Reshaping a nanobody against an ArsR/SmtB family transcription factor

Our target was a metalloregulator ArsR/SmtB family transcription factor: MKKISRVFKALSDDTRLTIMGLVFRHGHLCVCETERILGISQSKASRHLRYLRDSGVLEDEREGLIINYRLPRDQNDELSTILAMLRELLAGRPIPDSGSVLVQMRAEREAA

Our starting nanobody, numbered sequentially along its chain, was: EVQLVESGGGLVQAGGSLRLSCVASGIIDPNSVMAWYRQPPGNERDWVATIERKYPEYADSVKGRFTVSRDNAKNTLYLQMNSLEPEDTATYYCWDDDNNIWGQGTLVTVSS

Computed backbone of the complex, before any changes:
Amino acid sequence: MKKISRVFKALSDDTRLTIMGLVFRHGHLCVCETERILGISQSKASRHLRYLRDSGVLEDEREGLIINYRLPRDQNDELSTILAMLRELLAGRPIPDSGSVLVQMRAEREAA
Amino acid sequence: EVQLVESGGGLVQAGGSLRLSCVASGIIDPNSVMAWYRQPPGNERDWVATIERKYPEYADSVKGRFTVSRDNAKNTLYLQMNSLEPEDTATYYCWDDDNNIWGQGTLVTVSS
Repeated sequence: MKKISRVFKALSDDTRLTIMGLVFRHGHLCVCETERILGISQSKASRHLRYLRDSGVLEDEREGLIINYRLPRDQNDELSTILAMLRELLAGRPIPDSGSVLVQMRAEREAA
Repeated sequence: EVQLVESGGGLVQAGGSLRLSCVASGIIDPNSVMAWYRQPPGNERDWVATIERKYPEYADSVKGRFTVSRDNAKNTLYLQMNSLEPEDTATYYCWDDDNNIWGQGTLVTVSS
């Protein structure tokens, strides 16, 4: 029960729910992407992402100097069920326009 | 160095259908996220659909008309596009979150 409780506590925040919606759409986020999309400070973005990682809802993966936060590759049935429910609940809800900012940052990497 | 190659684009009349394919040259984690984005002429690249495992997600503008699916045995991501509209005209890009890479794109032109 403690692991389920930790997951729900981590998801019981509007900013972290928004982060999850972005991750569902775009695969992963780093701190800088989260800052720009949500309009929050670097320290707040880092704190939210680490909280989601520490709860087991996200995993981090280093890519050079950047840490990317994404869905766990290995999900037990409990987490998988919670995430499936969250996808359905978030599916019709507005989230910040992440498409133009995040996709532009990633498309510029392609052009280089 | 996984590479992604999209195919299946072309010219189609409004109301028609196309099926896009994105073939990966290497192994992609079957539990990872893959997505489709599109870039209309003169506009920024924008999100279309994402699939994580068996859980698809769609942009509001394509919901009900497009279906994303994935064949892990073939390392292939699909986008079935039905009831195409002129506004769907764009270059369609495959995104592989596991390797943080884009495909080269395939052009879809929908004539009225």

Every structure and binding outcome here came from computation, and none was measured.

The first candidate carried E52M, in the binder's CDR2, and in simulations of the complex it bound more favorably than the starting design. Glu52 had touched the target's Leu71, hydrogen-bonded to Gln75 and formed a salt bridge with Arg87. Methionine gave up both polar links and lay against the target's Phe24, Leu71 and Arg87, which suggested that this patch preferred a nonpolar partner. This candidate became the working design.

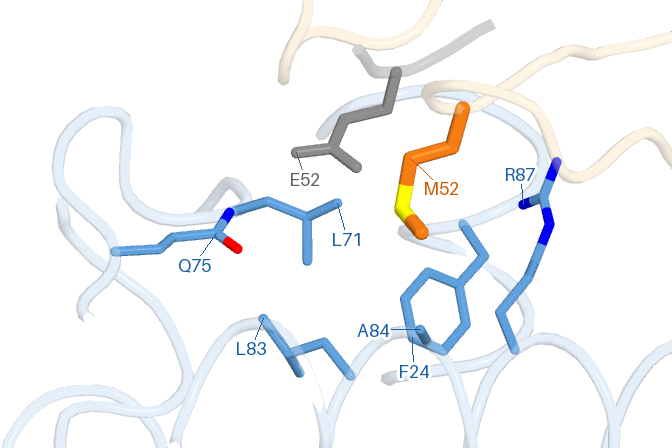
E52M, with the old side chain gray, the new one orange, and target residues including Phe24, Leu71 and Arg87 blue. Here and below, any dashes link polar atoms that lie close in one sampled model; only those that persist from model to model count as bonds in the text.

Next came D97N, in CDR3, which appeared severely detrimental to predicted binding. Asp97 had touched the target's Gly27, hydrogen-bonded to His28 and held Arg70 through a salt bridge and a backbone hydrogen bond. Asparagine removed the charge, but no reliable bound structure emerged, so the cause remained unclear. The replacement was dropped.

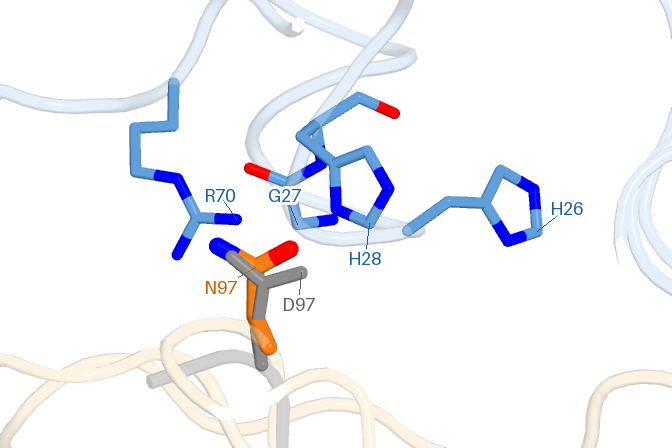
D97N laid onto the earlier design's pose, near target Gly27, His28 and Arg70.

When V33W was introduced into CDR1, modelled binding declined sharply. Val33 had rested against the target's Gly27, and the tryptophan variant could not be placed with confidence. A contact with glycine is a close approach to the backbone, so there may have been no room for the large ring. Valine stayed.

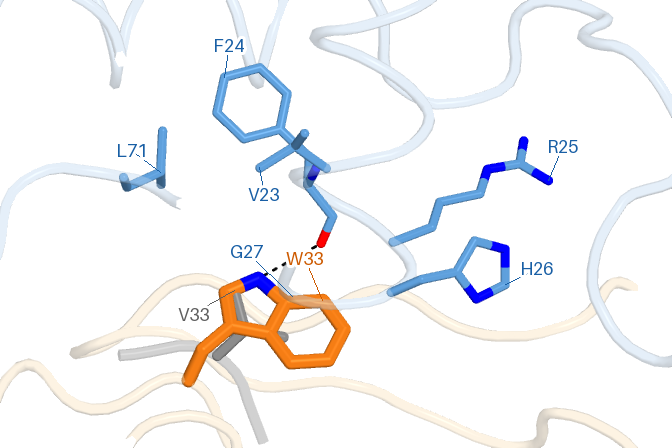
V33W beside target Phe24, Gly27 and Leu71.

The CDR2 pair R53S and P56H underperformed the working design by a wide margin in the predictions. Arg53 had hydrogen-bonded to the target's Ser80, and Pro56 had grazed its Arg87. Neither new residue kept a lasting contact, and the binder's Tyr55 came away from the target's Ala84 and Glu88. The loop seemed to have loosened its hold on that helix, though either replacement could have been responsible. Neither was kept.

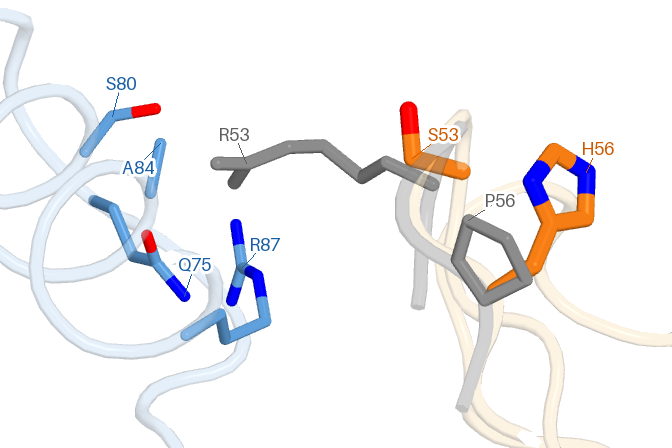
R53S and P56H near target Ser80, Ala84 and Arg87.

Carrying D29S in CDR1 and M52W in CDR2, the binder was expected to attach more firmly. Asp29 had only brushed the target's Arg73, and serine made no stable contact. Tryptophan kept methionine's partners on the target, Phe24, Leu71 and Arg87, and also reached Leu83 and Ala84. Fuller coverage of this largely hydrophobic patch was the likely explanation, although the two replacements were not tested separately. Both entered the working design.

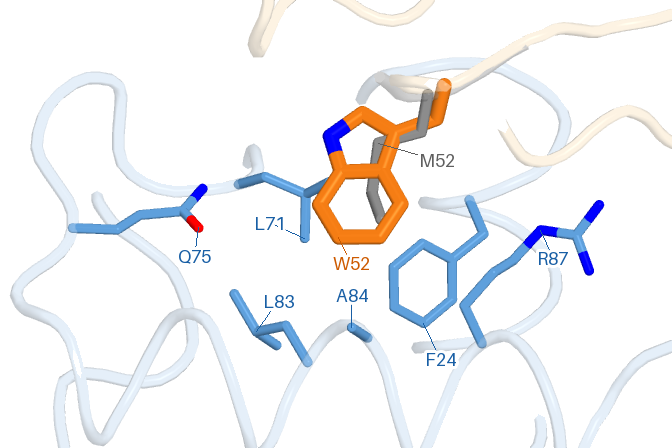
M52W among target Phe24, Leu71, Leu83, Ala84 and Arg87.

D97N was then tried on this background, and against the working design it won on predicted affinity. Asparagine lost the aspartate's links to the target's Arg70, kept a hydrogen bond to His28 and added one to the backbone of Gly27. Elsewhere, the binder's Asp46 met the target's Ser100, and the binder's Trp95 met the target's His26. So the same replacement that had fared badly before was now carried forward. Perhaps Ser29 and Trp52 had changed how the binder sat, but the contacts did not fully explain the reversal.

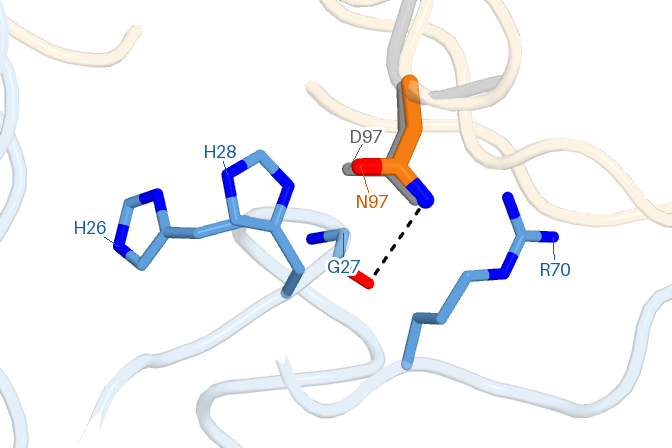
D97N beside target Gly27, His28 and Arg70.

In simulations, the candidate with V33T in CDR1 and W52T in CDR2 bound far less favorably than the working design. Thr33 still touched the target's Gly27, as valine had. Thr52, however, made only a glancing contact with the target's Arg87, where tryptophan had spanned the whole patch. That pointed to lost nonpolar bulk at position 52, without ruling out a cost from V33T. The pair was set aside.

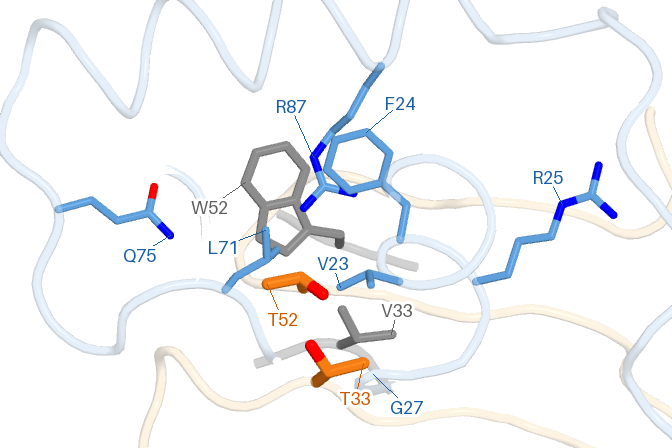
V33T and W52T near target Phe24, Gly27, Leu71 and Arg87.

W95T, in CDR3, appeared detrimental to computed binding. Trp95 had lain along the target's His26, Gly27 and His28, whereas threonine found no regular partner. The binder's Asn97 also lost its hydrogen bond to the target's His28, so the broad ring may have both covered this stretch and steadied its neighbor. Tryptophan was retained.

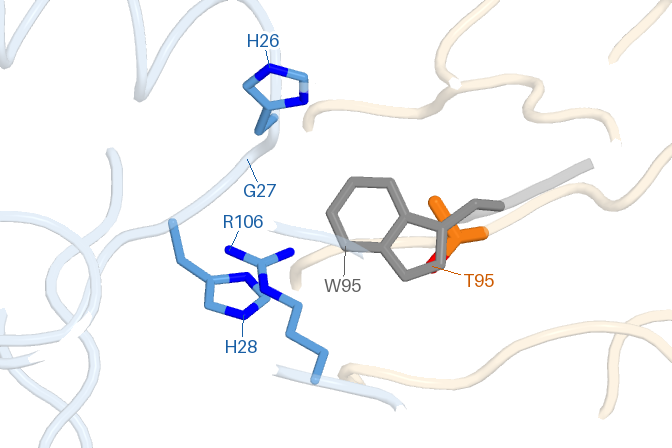
W95T beside target His26, Gly27 and His28.

When P56V in CDR2 and N97R in CDR3 were introduced together, predicted binding fell steeply. The backbone of Pro56 had hydrogen-bonded to the target's Arg87, and Asn97 had bonded to the target's Gly27 and His28. There was no trustworthy new complex to inspect. Arginine might have been too long for the site, or losing proline might have loosened CDR2. Both replacements were discarded.

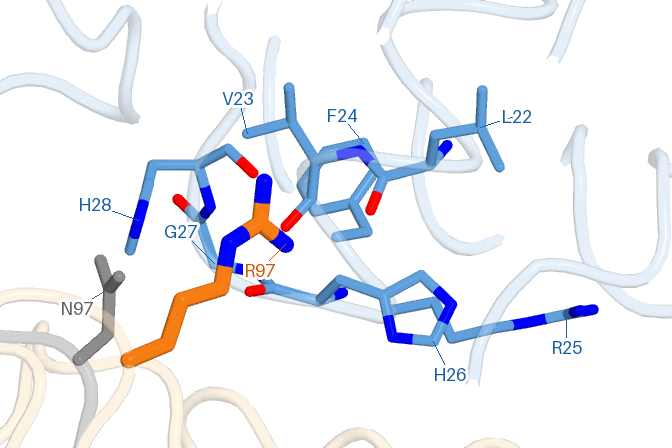
N97R laid onto the earlier design's pose, near target His26, Gly27 and His28.

Another CDR2 pair, R53I and Y55K, greatly underperformed the working design in modelled binding. Arg53 had hydrogen-bonded to the target's Gln75 and Ser80, while Tyr55 had covered the target's Ala84, Arg87 and Glu88, with a hydrogen bond to the last. This candidate gave no dependable bound arrangement either, and was not kept. Isoleucine's side chain cannot form hydrogen bonds, and lysine would have brought a positive charge near the target's Arg87, so either could have contributed.

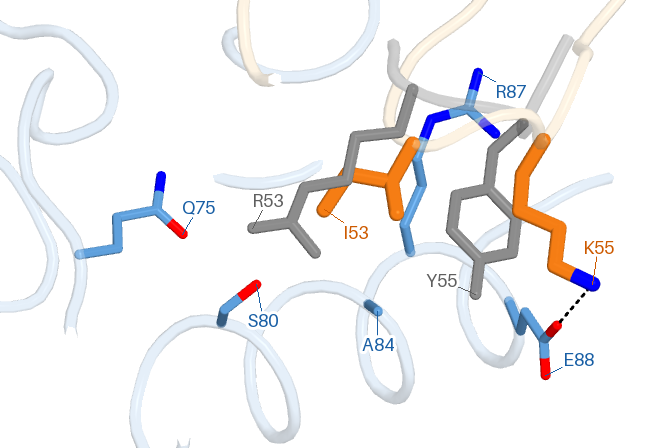
R53I and Y55K near target Gln75, Ser80, Arg87 and Glu88.

With D98E and N100Q in CDR3, the binder was expected to attach less firmly. Each side chain grew by one carbon. Glu98 kept the salt bridges to the target's Arg70 and Arg73 but lost the backbone hydrogen bond to Arg73. Gln100 touched the target's His28 in place of a hydrogen bond to Glu63, and the binder's Trp95 slipped off the target's His26 and Gly27. The added length may have disturbed the loop's fit, and the working design stayed as it was.

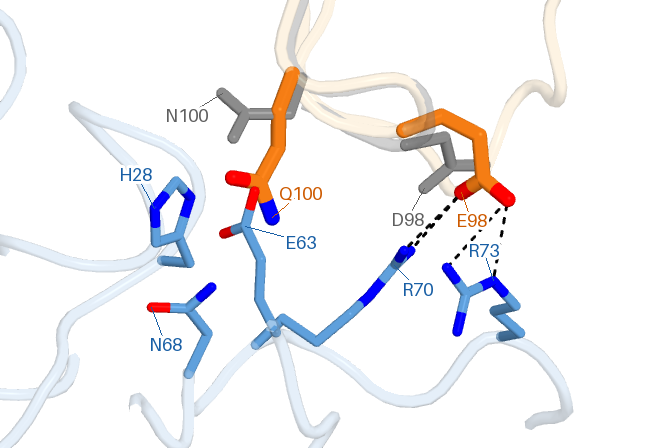
D98E and N100Q near target His28, Glu63, Arg70 and Arg73.

Against the working design, the CDR3 replacement W95H lost heavily on predicted affinity. Histidine, though aromatic, maintained none of tryptophan's contacts with the target's His26, Gly27 and His28, and the binder's Asn31 lost its bond to the backbone of the target's Arg73. Together with W95T, this suggested that the site needed a large, flat surface. Why histidine cost more than threonine was unclear. Trp95 remained.

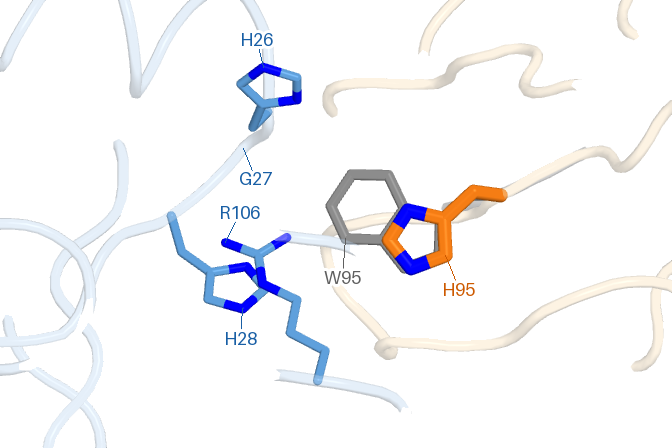
W95H beside target His26, Gly27 and His28.

In simulations, the candidate with N100K in CDR3 bound about as favorably as the working design. Lysine traded asparagine's hydrogen bond to the target's Glu63 for contact with His28 and Glu63 and a salt bridge to Glu61. Meanwhile, the binder's Arg53 and Tyr55 lost hydrogen bonds to the target's Ser80 backbone and Glu88, respectively. Gains and losses may have cancelled, and asparagine stayed.

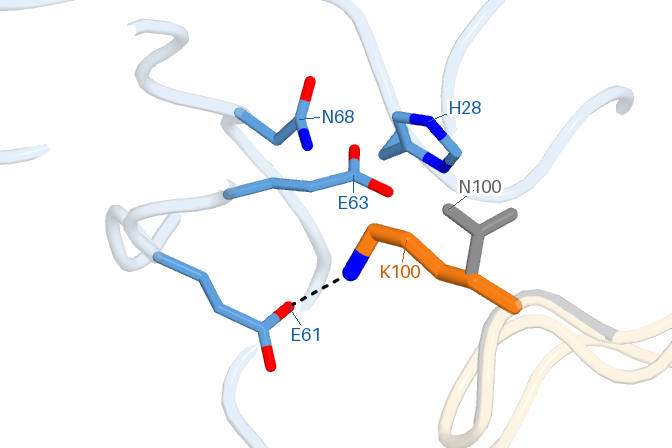
N100K near target His28, Glu61 and Glu63.

Y55I with P56I, both in CDR2, appeared strongly detrimental to modelled binding. Ile55 still touched the target's Ala84, Arg87 and Glu88 but lacked tyrosine's hydrogen bond to Glu88, and Ile56 lost proline's backbone link to the target's Arg87. The Glu88 bond had also vanished with N100K at no net cost, so the missing ring or an altered loop shape seemed a likelier cause. Neither replacement went forward.

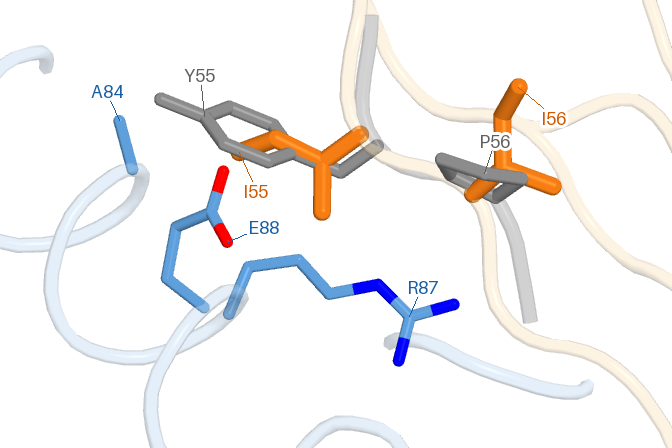
Y55I and P56I beside target Ala84, Arg87 and Glu88.

When D98F was introduced into CDR3, predicted binding held roughly steady. Phenylalanine gave up the salt bridges to the target's Arg70 and Arg73, but lay against both arginines and Leu71 and preserved the backbone hydrogen bond to Arg73. Arginine offers a flat face and a hydrocarbon stem as well as a charge, so packing plausibly made up the difference. The working design kept Asp98.

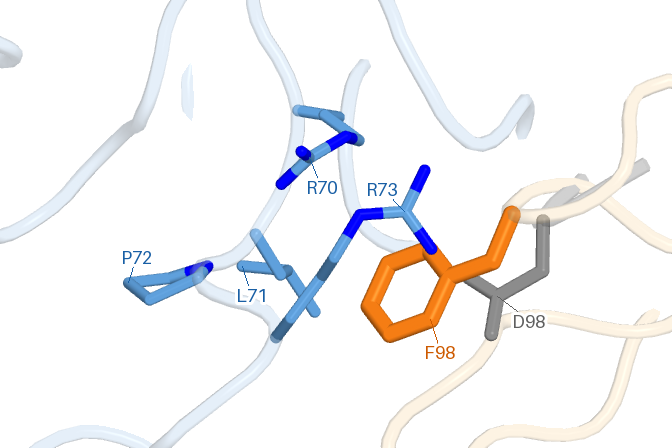
D98F beside target Arg70, Leu71 and Arg73.

The combination of V33G in CDR1 and Y55K in CDR2 fell far short of the working design in the predictions. It removed the valine side chain that had met the target's Gly27 and the ring that had covered the target's Ala84, Arg87 and Glu88. No convincing complex was found, and the pair was dropped. Y55K had now featured in two poor candidates, but never alone, so its share of the blame stayed uncertain.

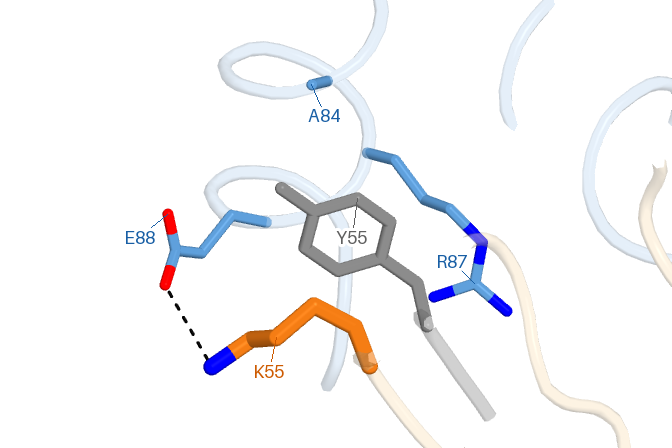
Y55K beside target Ala84, Arg87 and Glu88.

Carrying N100R in CDR3, the binder was expected to attach with about equal firmness. Arginine replaced the hydrogen bond to the target's Glu63 with salt bridges to Glu61 and Glu63, and also touched His28. However, the binder's Trp95 left the target's His26 and Gly27, and the binder's Tyr55 lost its bond to the target's Glu88. As with lysine, the new charge pairing seemed to be offset elsewhere, and Asn100 stayed.

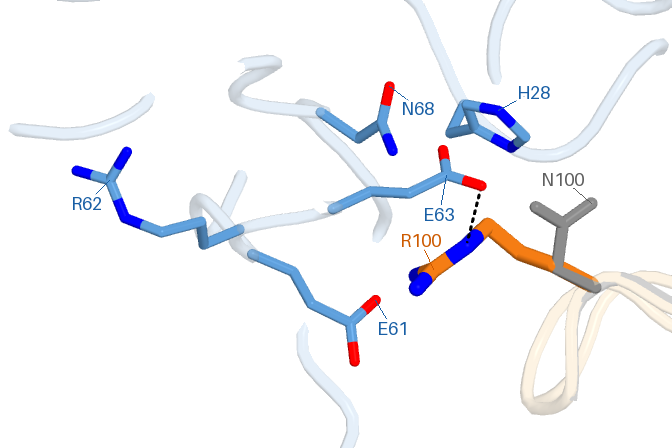
N100R near target His28, Glu61 and Glu63.

The best design overall therefore carried D29S, E52W and D97N, and was predicted to bind far better than the starting nanobody: EVQLVESGGGLVQAGGSLRLSCVASGIISPNSVMAWYRQPPGNERDWVATIWRKYPEYADSVKGRFTVSRDNAKNTLYLQMNSLEPEDTATYYCWDNDNNIWGQGTLVTVSS

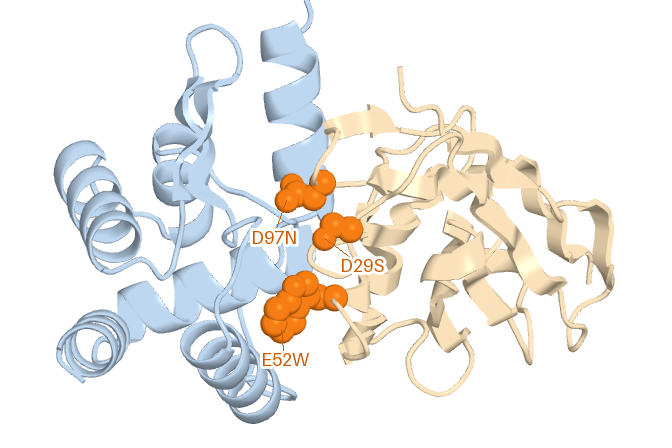
The final complex, with the target pale blue, the binder pale orange and the side chains that differ from the start as orange spheres.

So what did this target want from a binder? The predictions favored two large aromatic anchors: Trp52 on the target's patch around Phe24, Leu71 and Leu83, and Trp95 along the target's His26 to His28. They favored a compact valine at binder position 33 and a neutral, hydrogen-bonding asparagine at 97, the latter only once Ser29 and Trp52 were present. They also favored keeping the binder's Arg53, Tyr55 and Pro56 against the target helix from Ser80 to Glu88, though that evidence came entirely from paired replacements.

Binder position 98 accepted aspartate or phenylalanine, and position 100 accepted asparagine, lysine or arginine, with extra salt bridges bringing no predicted gain. The predictions argued against shrinking either anchor, putting a bulky ring at 33, stripping CDR2 of its helix contacts, or lengthening 98 and 100 together.